# A nanobody against an EboA domain-containing protein

The target was an EboA domain-containing protein, possibly a single domain of it. The site was a mostly helical surface bordered by loops, and the binder was a 126-residue nanobody (VHH).

Target sequence: MNLDVISPLSPALALRHAAFAERRRQLERQLDDPSRHWWHAAQEQLAQQPSANTLVLLSSQCKRRLGQPAPLTDPGNERIQLARALLLAQLLEQQAGSDQLALLRQLFLWGDDQEKSVLLKVLDDLDSEGRSLELALQAGRTNNREVFAAIALDNPFPARHYPERAFHQLVLKTLGMGLDTGRIVGLAQRRSVDLNQLALEHMEEQLAAFRSVSDTLPQAIAFELLSQAQCQRLRGLCQQRRLPAHWLEHVPPGA

Starting nanobody: EVQLVESGGGLVQPGGSLRLSCAASGFLFEYHNMYWVRQAPGKGLEWVATINDYGDTTYYVDSVKGRFTISRDNAKKSLYLQMNSLRAEDTAVYYCARGGVVQFEPSPSWDGIAYRGQGTLVTVSS

Computed backbone of the complex, before any changes:
């Protein structure tokens, strides 16, 4: 009987098994017979040789084995991502709990940008208790737009586990990379006076550089928390046509 | 308003040490990459060192590697440059500089910075 209790000395992960069961069903519905045969053999190979090296080998084969046909709308990429996520979950479940976090870090380090992205996209399902917070924060320090988007967008992990400063920095970097802040899970609950100051400073930097301000910047602003001076500045910018007039719909009326 | 105030410069003999400080105010210091740059007499600005917003990633120009250490204290809103084994060619006005609000992973090169302090003079001479 293996221990079910997580000890203070063990950074065991708490996987959301139902989420991976659903991913397994989704993948199985998309496989043709040759791909299904390969997929079942891949899972058996990993079961017999449960190592990072085996996962890396199988992950490298996913594109070739599961990526065709690949219409322009990218449905072959979905099969690759599902398979890679399922292999991650399988390997982690085959490890002692004390080894899981170190293995996850190793797999992230060894993965290419697409493999890193899959790992980050499913991180909340691999680690429901946020024991991989340091890994997530380090992963977000990338200049790679795809890898950053994988942790920042459509991902509940930052909303659940990030400290406020880290979350604000994630929002600002999303803006700086030209990504849609509306896709940041939990942004509405994390707006603040400090985030307002940072968002408006970013706006001023963009304007000073003669750049347009992102259409998604208002998503980061708690307009009800703006100071009178901040409101006045925004109204002035709209009057000067330096911001779109629709910003005025958000700015509280002058006192 | 953004303010950066350098201090700790002075006259020192070759081989000596100095520690420069930069006091920051008027912005959320901990959200910004920070830089030291210098201007030797009659020359342009030269990038010296970079530290990221968390303080865990640093870069240095080749001529100061192993001799200079950049550090920061986000609680005190301060930036530092420890300069050891000083040489005559280190003589310059040293400036503290701030990066933009959006923080990308810093690189060894330095692009224009929106804010720079008034500088502190370091003279290395026998």
């Amino acid at each position: 009987m293996n221990l079910d209790v997580i000890s203070p000395l063990s950074p065991a992960l708490a996987l959301r098994h139902a989420a991976f069961a659903e991913r397994r069903r989704q993948l199985e519905r998309q496989l043709d017979d040759p791909s299904r045969h390969w997929w079942h053999a891949a899972q058996e190979q990993l079961a017999q040789q449960p190592s990072a090296n085996t996962l890396v080998l199988l992950s490298s084969q996913c594109k070739r084995r599961l990526g065709q046909p690949a219409p322009l709308t990218d449905p072959g990429n979905e099969r690759i991502q599902l398979a890679r996520a399922l292999l991650l979950a399988q390997l982690l479940e085959q490890q002692a709990g004390s080894d899981q976090l170190a293995l996850l870090r190793q797999l992230f380090l060894w993965g290419d940008d697409q493999e890193k992205s899959v790992l980050l996209k499913v991180l909340d399902d691999l680690d429901s208790e946020g024991r991989s917070l340091e890994l997530a924060l380090q992963a977000g320090r990338t200049n790679n737009r795809e890898v950053f988007a994988a942790i920042a967008l459509d991902n509940p992990f930052p909303a659940r586990h990030y400290p406020e400063r880290a979350f604000h920095q994630l929002v600002l970097k999303t803006l700086g990379m030209g990504l849609d802040t509306g896709r940041i899970v939990g942004l509405a609950q994390r707006r603040s006076v400090d985030l307002n100051q940072l968002a408006l400073e970013h706006m001023e930097e963009q304007l000073a550089a003669f750049r347009s301000v992102s259409d998604t910047l208002p998503q980061a602003i708690a307009f009800e928390l703006l100071s009178q001076a901040q409101c006045q500045r925004l109204r002035g910018l709209c009057q000067q046509r330096r911001l779109p007039a629709h910003w005025l719909e958000h700015v509280p009326p002058g006192a | 308003e953004v303010q950066l105030v350098e201090s700790g410069g002075g006259l020192v003999q070759p081989g000596g040490s100095l520690r420069l400080s930069c006091a920051a105010s008027g912005f959320l210091f901990e959200y910004h990459n920070m830089y030291w740059v210098r201007q030797a007499p009659g020359k342009g600005l030269e990038w010296v060192a970079t530290i990221n917003d968390y303080g865990d990633t640093t870069y240095y120009v080749d001529s100061v590697k192993g001799r200079f250490t950049i550090s920061r204290d986000n609680a005190k809103k301060s930036l530092y440059l420890q300069m050891n084994s000083l040489r005559a060619e280190d003589t310059a006005v040293y400036y503290c500089a701030r990066g933009g609000v959006v923080q990308f992973e810093p690189s060894p090169s330095w692009d224009g910075i929106a804010y720079r302090g008034q500088g502190t003079l370091v003279t290395v001479s026998s």

Nothing was tested at the bench; all structures and effects on binding were computed. Residues are numbered sequentially along each chain, without an antibody numbering scheme. In each round, a script mutated the running best within its binding loops, CDR1, CDR2 and CDR3.

## The binding loops against the target's helices

Round 1 combined Val101 to Asn, Val102 to Trp and Phe104 to Leu, which our model suggested greatly hindered recognition of the target. The original CDR3 residues had covered a largely nonpolar patch that included the target's Leu172, Gly176, Met177 and Leu198. The variant could not be placed reliably. A polar Asn or a bulky Trp may have suited the patch poorly, but their effects were not separated.

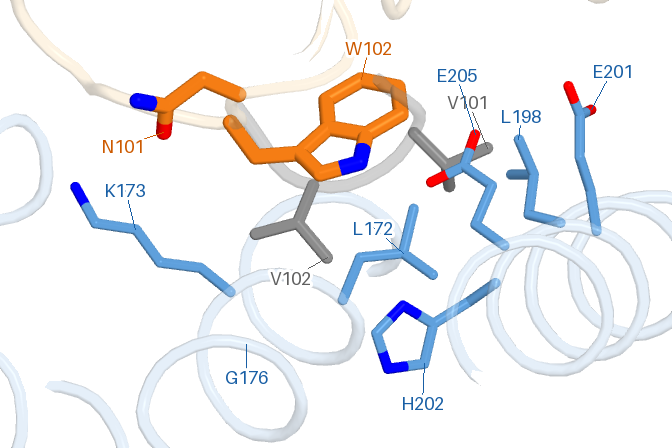
Val101 to Asn and Val102 to Trp on the earlier design's pose, with old side chains gray, new ones orange and target residues, including Leu172, Leu198 and His202, blue. Dashes in these pictures mark polar contacts in a single prediction; the text follows the consensus of the predictions, so the two can differ.

Round 2 looked at Tyr31 to Ile in CDR1, and the predicted call was reduced binding. Tyr31 had rested against the target's Arg165, His168, Gln169 and Leu198 and hydrogen-bonded to His168. No dependable pose emerged with Ile, which is nonpolar but offers neither a flat ring nor a hydroxyl.

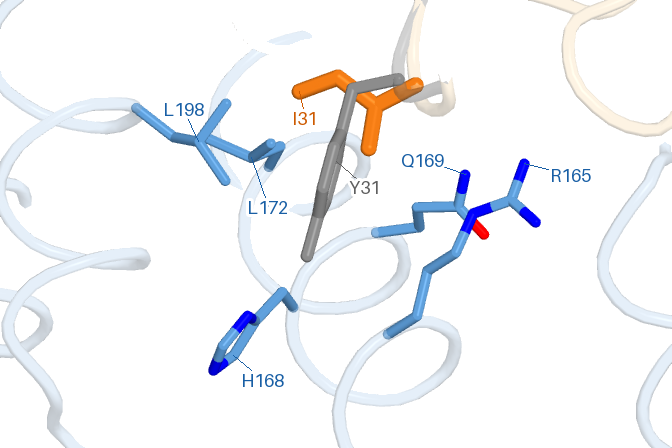
Tyr31 to Ile on the earlier design's pose, near target Arg165, His168 and Gln169.

In round 3, introducing Tyr31 to Ile, Asp53 to Ser and Val101 to Lys sharply decreased predicted affinity. Besides the Tyr31 contacts, this put at risk Asp53's hydrogen bond to target Gln169 and Val101's packing against target Leu172 and Leu198. The binding geometry was uncertain, though a charged Lys beside those leucines could explain why the variant fared worse than Ile31 alone.

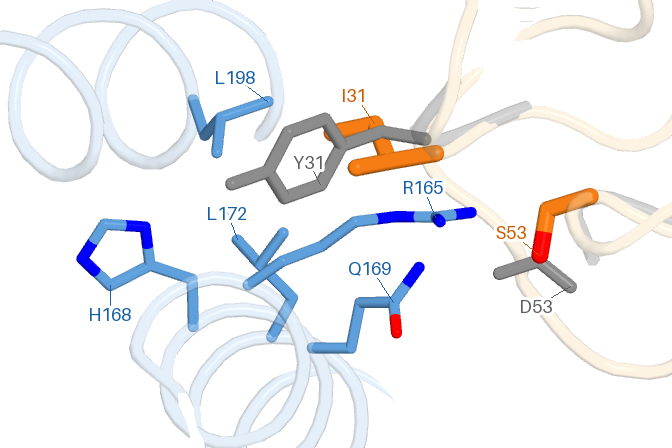
Tyr31 to Ile and Asp53 to Ser on the earlier design's pose, near target Arg165, His168 and Gln169.

Following Phe104 to Leu alone in round 4, modelled binding was essentially unaltered. Phe had lain against the target's Gly176 and Met177, whereas Leu only grazed Asn143, Lys173 and Met177. The binder's Glu105 picked up packing against Asn143. The mutation was not kept, but it pointed to the valine replacements as the likelier trouble in round 1.

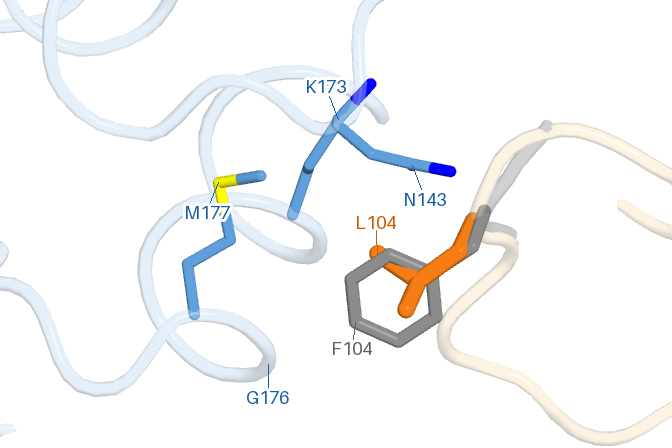
Phe104 to Leu, with target Asn143, Lys173, Gly176 and Met177.

Round 5 changed Tyr31 to Glu, and the predicted outcome was a steep decline. Glu might have been expected to pair with target Arg165, but the model found no convincing arrangement for the complex. A negative charge was apparently no substitute for the ring's packing and the hydrogen bond to target His168. The starting design remained the running best.

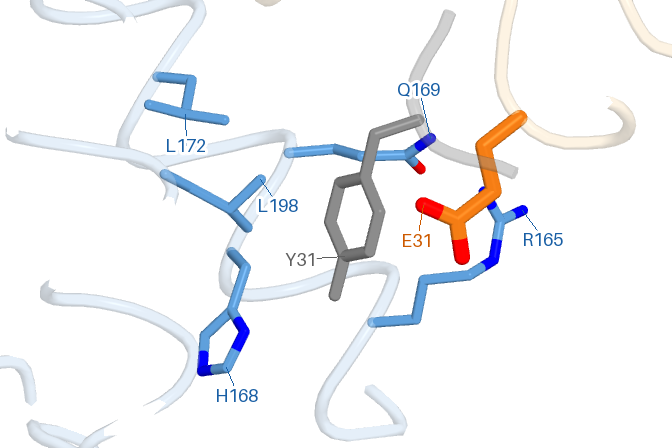
Tyr31 to Glu, with target Arg165, His168, Gln169 and Leu198.

## The side of the site from target Asn143 to Met177

For round 6, our model suggested that Phe104 to Trp enhanced recognition of the target. Trp retained the contacts with target Gly176 and Met177 and also reached Asn143 and Lys173. Nearby, the binder's Val101 traded target Leu172 for His202, and Val102 gained contact with Lys173. Since Leu and Phe had performed alike, the benefit probably came from the larger indole spanning surface that neither covered well. Trp104 joined the running best.

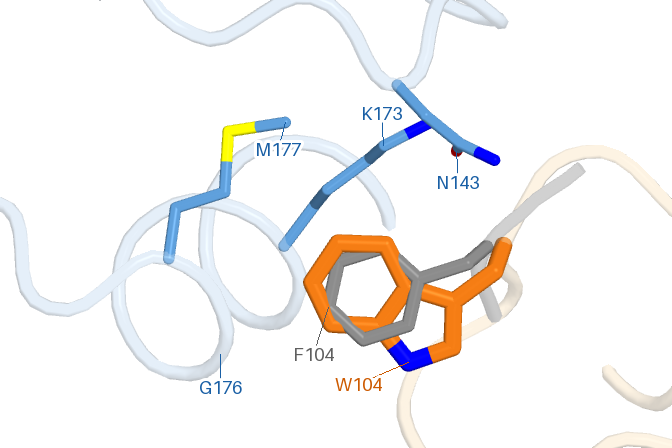
Phe104 to Trp, with target Asn143, Lys173, Gly176 and Met177.

Round 7 examined Glu105 to Thr, and the prediction was weaker binding. Glu105 had leaned on target Arg141 and made a backbone hydrogen bond to Asn143, while Thr made no lasting contact. New contacts appeared in CDR1 and CDR2, but the binder's Arg98 lost its salt bridge to target Glu205. The short, branched Thr may have shifted how CDR3 sat. Glu105 stayed.

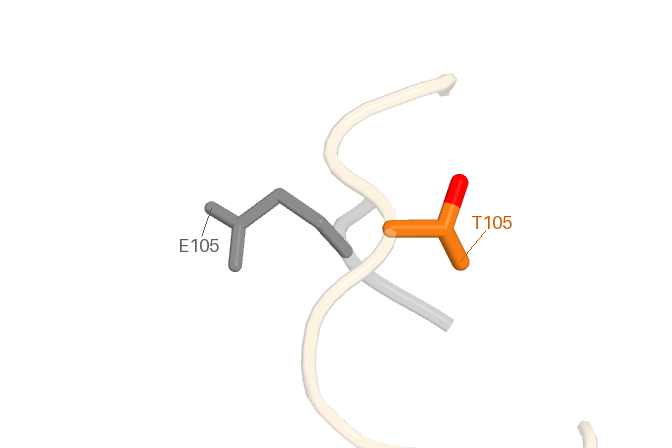
Glu105 to Thr, with the old binder laid onto the new pose and no target residue near enough to draw.

Introducing Asp53 to Ser in round 8 left predicted affinity about the same. Both residues hydrogen-bonded to target Gln169, so this CDR2 position seemed not to need a negative charge. The binder's Trp104 lost its packing against target Asn143 at no evident cost. The running best did not change.

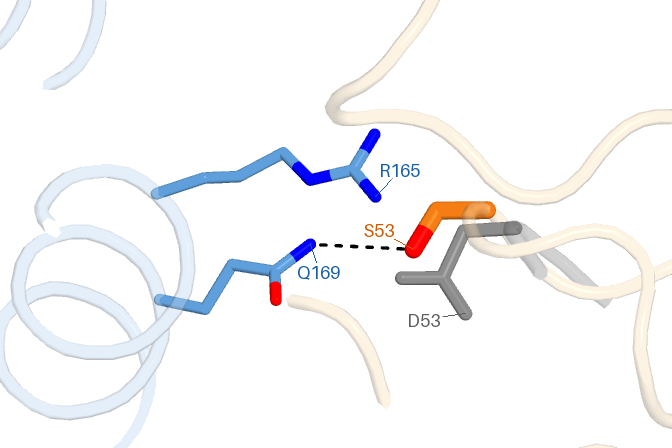
Asp53 to Ser, with target Arg165 and Gln169.

Following Val102 to Ala, Gln103 to Gly and Trp104 to Phe in round 9, computed binding was reduced. Val102 had engaged the target's Leu172, Lys173 and Gly176, but Ala merely brushed Leu172. Position 103 made only glancing contact before and after, and Phe104 held only Gly176. The binder's Glu105 also lost its backbone hydrogen bond to target Asn143, and Arg98 its salt bridge to Glu205. Undoing Trp104 plausibly contributed, as might the flexibility of Gly, and the variant was dropped.

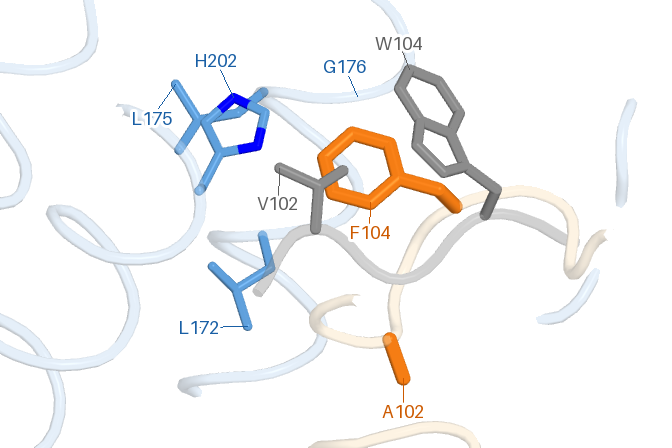
Trp104 to Phe and Val102 to Ala, with the old binder laid onto the new pose, near target Leu172, Gly176 and His202.

## The target helix carrying Glu201, His202 and Glu205

Round 10 brought Asp53 to Ser, Gly100 to Arg and Val102 to Ala, and the predicted outcome was an improvement. Arg100 lay against target Glu205, which Gly had hardly reached. Ala102 sat on target His202 in place of Val's contacts with Leu172, Lys173 and Gly176. Ser53 kept the hydrogen bond to target Gln169 and made a backbone one to Arg165. Elsewhere, the binder's His32 gained a hydrogen bond to target Glu201 and Val101 regained Leu172, while Glu105 lost its backbone bond to Asn143.

An Arg beside an acidic helix is a reasonable explanation, especially as Ser53 alone had been neutral, but neither Arg100 nor Ala102 was tested singly. All three mutations were carried forward.

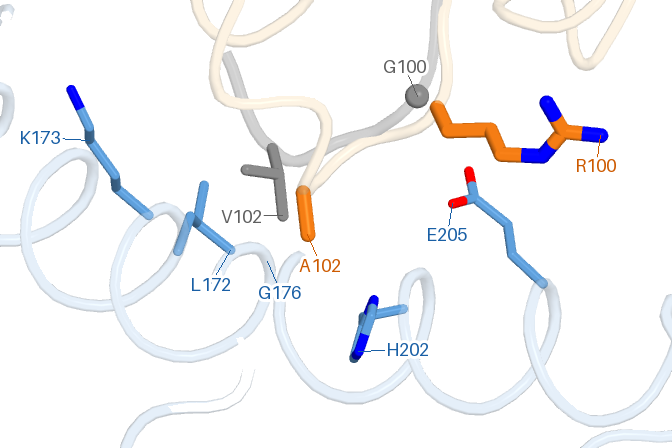
Val102 to Ala and Gly100 to Arg, with target Leu172, His202 and Glu205.

In round 11, our model suggested that Val101 to Pro severely hindered recognition. Pro still met the target's Glu201, His202 and Glu205, but gave up Leu172, Leu198 and the backbone hydrogen bond to Glu205. The binder's Trp104 also came away from target Gly176 and Met177. Pro has no backbone NH and restricts the chain's geometry, so it probably both removed the bond and distorted the loop.

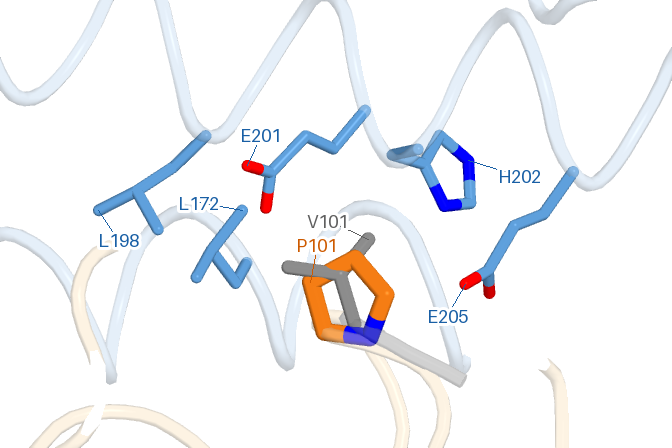
Val101 to Pro, with target Leu172, Leu198 and Glu205.

Round 12 looked at Ala102 to Phe, and the predicted call was reduced binding. Phe kept Ala's contact with target His202 and added Gly176, but the binder's Val101 lost its own contact with His202. The ring may have crowded its neighbour in a space better suited to Ala or Val. Ala102 stayed.

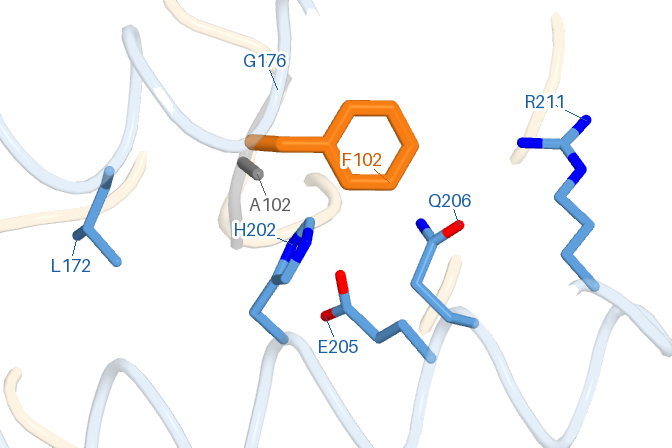
Ala102 to Phe, with target Leu172, Gly176 and His202.

Introducing His32 to Ile in round 13 left expected affinity roughly unchanged. The hydrogen bond from this CDR1 position to target Glu201 disappeared, Ile found no stable partner, and the binder's Val101 lost contact with target His202. The bond therefore seemed dispensable, and losing the Val101 contact was probably not the whole explanation for round 12. His32 was retained.

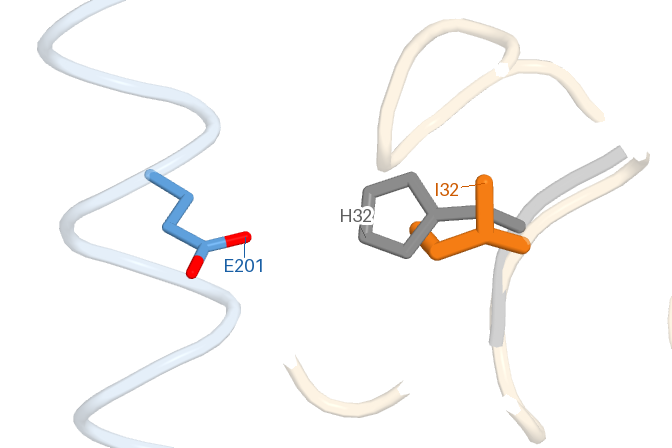
His32 to Ile, with target Glu201.

## Around target Arg165 and along CDR3

Following Ser53 to Leu, Tyr54 to Trp and Ala102 to Glu in round 14, modelled binding was reduced. Leu53 kept the backbone hydrogen bond to target Arg165 but replaced the bond to Gln169 with simple packing. Trp54 lay against target Arg141, whereas Tyr had rested on Arg165. Glu102 still touched target His202 but brought a negative charge close to Glu205. Either repulsion or the CDR2 changes could have been responsible, and none of the mutations was kept.

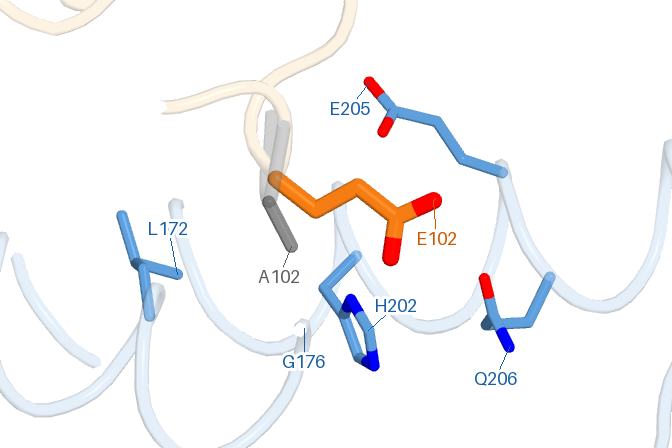
Ala102 to Glu, with target His202, Glu205 and Gln206.

Round 15 changed Pro108 to Arg in CDR3, and the computed outcome for binding was an improvement. Neither residue made persistent contact with the target, so the contacts did not explain the gain. Altered loop flexibility or longer-range electrostatics were only possibilities. Arg108 entered the running best.

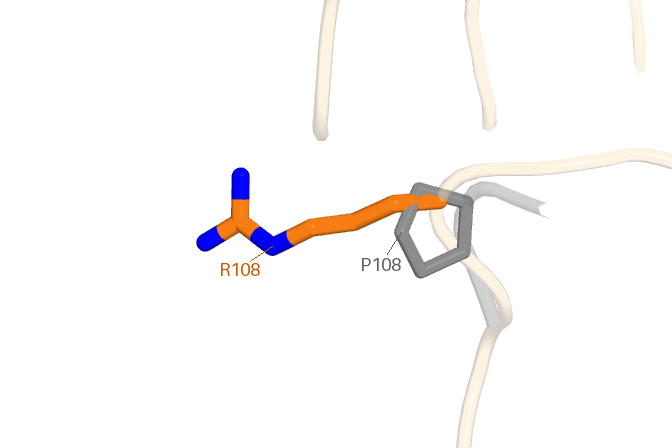
Pro108 to Arg, with no target residue near enough to draw.

For round 16, our model suggested that Tyr31 to Asn strongly hindered recognition. Tyr had still been nestled among the target's Arg165, His168, Gln169 and Leu198, and the variant gave no trustworthy pose. Asn can form hydrogen bonds but, like Ile and Glu, lacks the reach and broad face of the aromatic ring, which was probably what this position required.

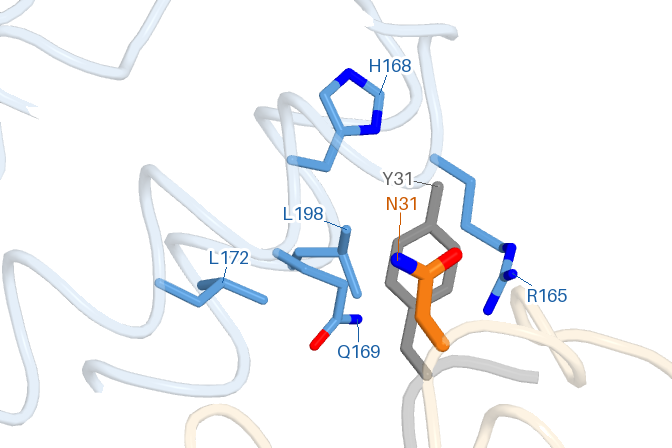
Tyr31 to Asn, with target Arg165, His168, Gln169 and Leu198.

## The whole interface

The best design overall came from round 15 and carried Asp53 to Ser, Gly100 to Arg, Val102 to Ala, Phe104 to Trp and Pro108 to Arg. It was predicted to bind far better than the starting nanobody, with a confidently modelled interface.

Final nanobody: EVQLVESGGGLVQPGGSLRLSCAASGFLFEYHNMYWVRQAPGKGLEWVATINSYGDTTYYVDSVKGRFTISRDNAKKSLYLQMNSLRAEDTAVYYCARGRVAQWEPSRSWDGIAYRGQGTLVTVSS

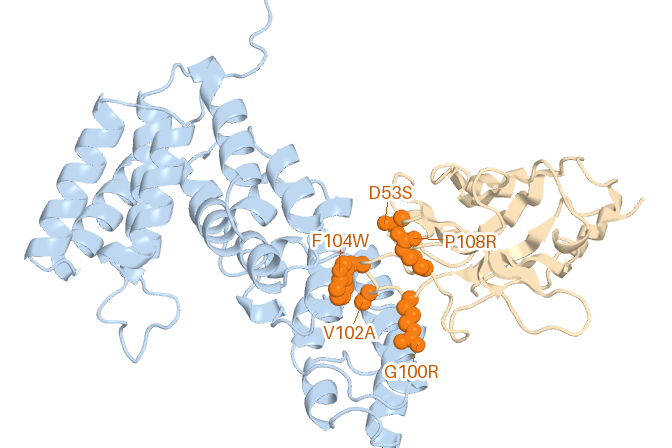
The final complex, with the target pale blue, the binder pale orange and side chains that differ from the start as orange spheres.

The predictions favored an interface carried by the binder's Tyr31, Val101 and Trp104. Position 31 preferred an aromatic ring able to hydrogen-bond to target His168. Position 101 suited a compact nonpolar side chain against target Leu172 and Leu198, with its backbone free to bond to Glu205. Position 104 did best with a large aromatic spanning target Asn143, Lys173, Gly176 and Met177.

Around these, the favored design had a small residue at 102, a small polar one at 53 facing target Gln169, and Glu105 hydrogen-bonded to target Asn143. Arg108 helped without steady contact. The binder's Arg98 formed salt bridges with target Glu201 and Glu205, and its Asp56 with target Arg141, although neither was varied. Binder Arg100 packed against Glu205 but also lay near the like charge of target Arg211, and its own contribution remained uncertain.

The predictions argued against Ile, Glu or Asn at binder position 31, Pro at 101, Phe at 102 and Thr at 105. On the weaker evidence of combined mutations, they also discouraged polar or charged residues at 101 and an acidic residue at 102, next to the target's Glu205.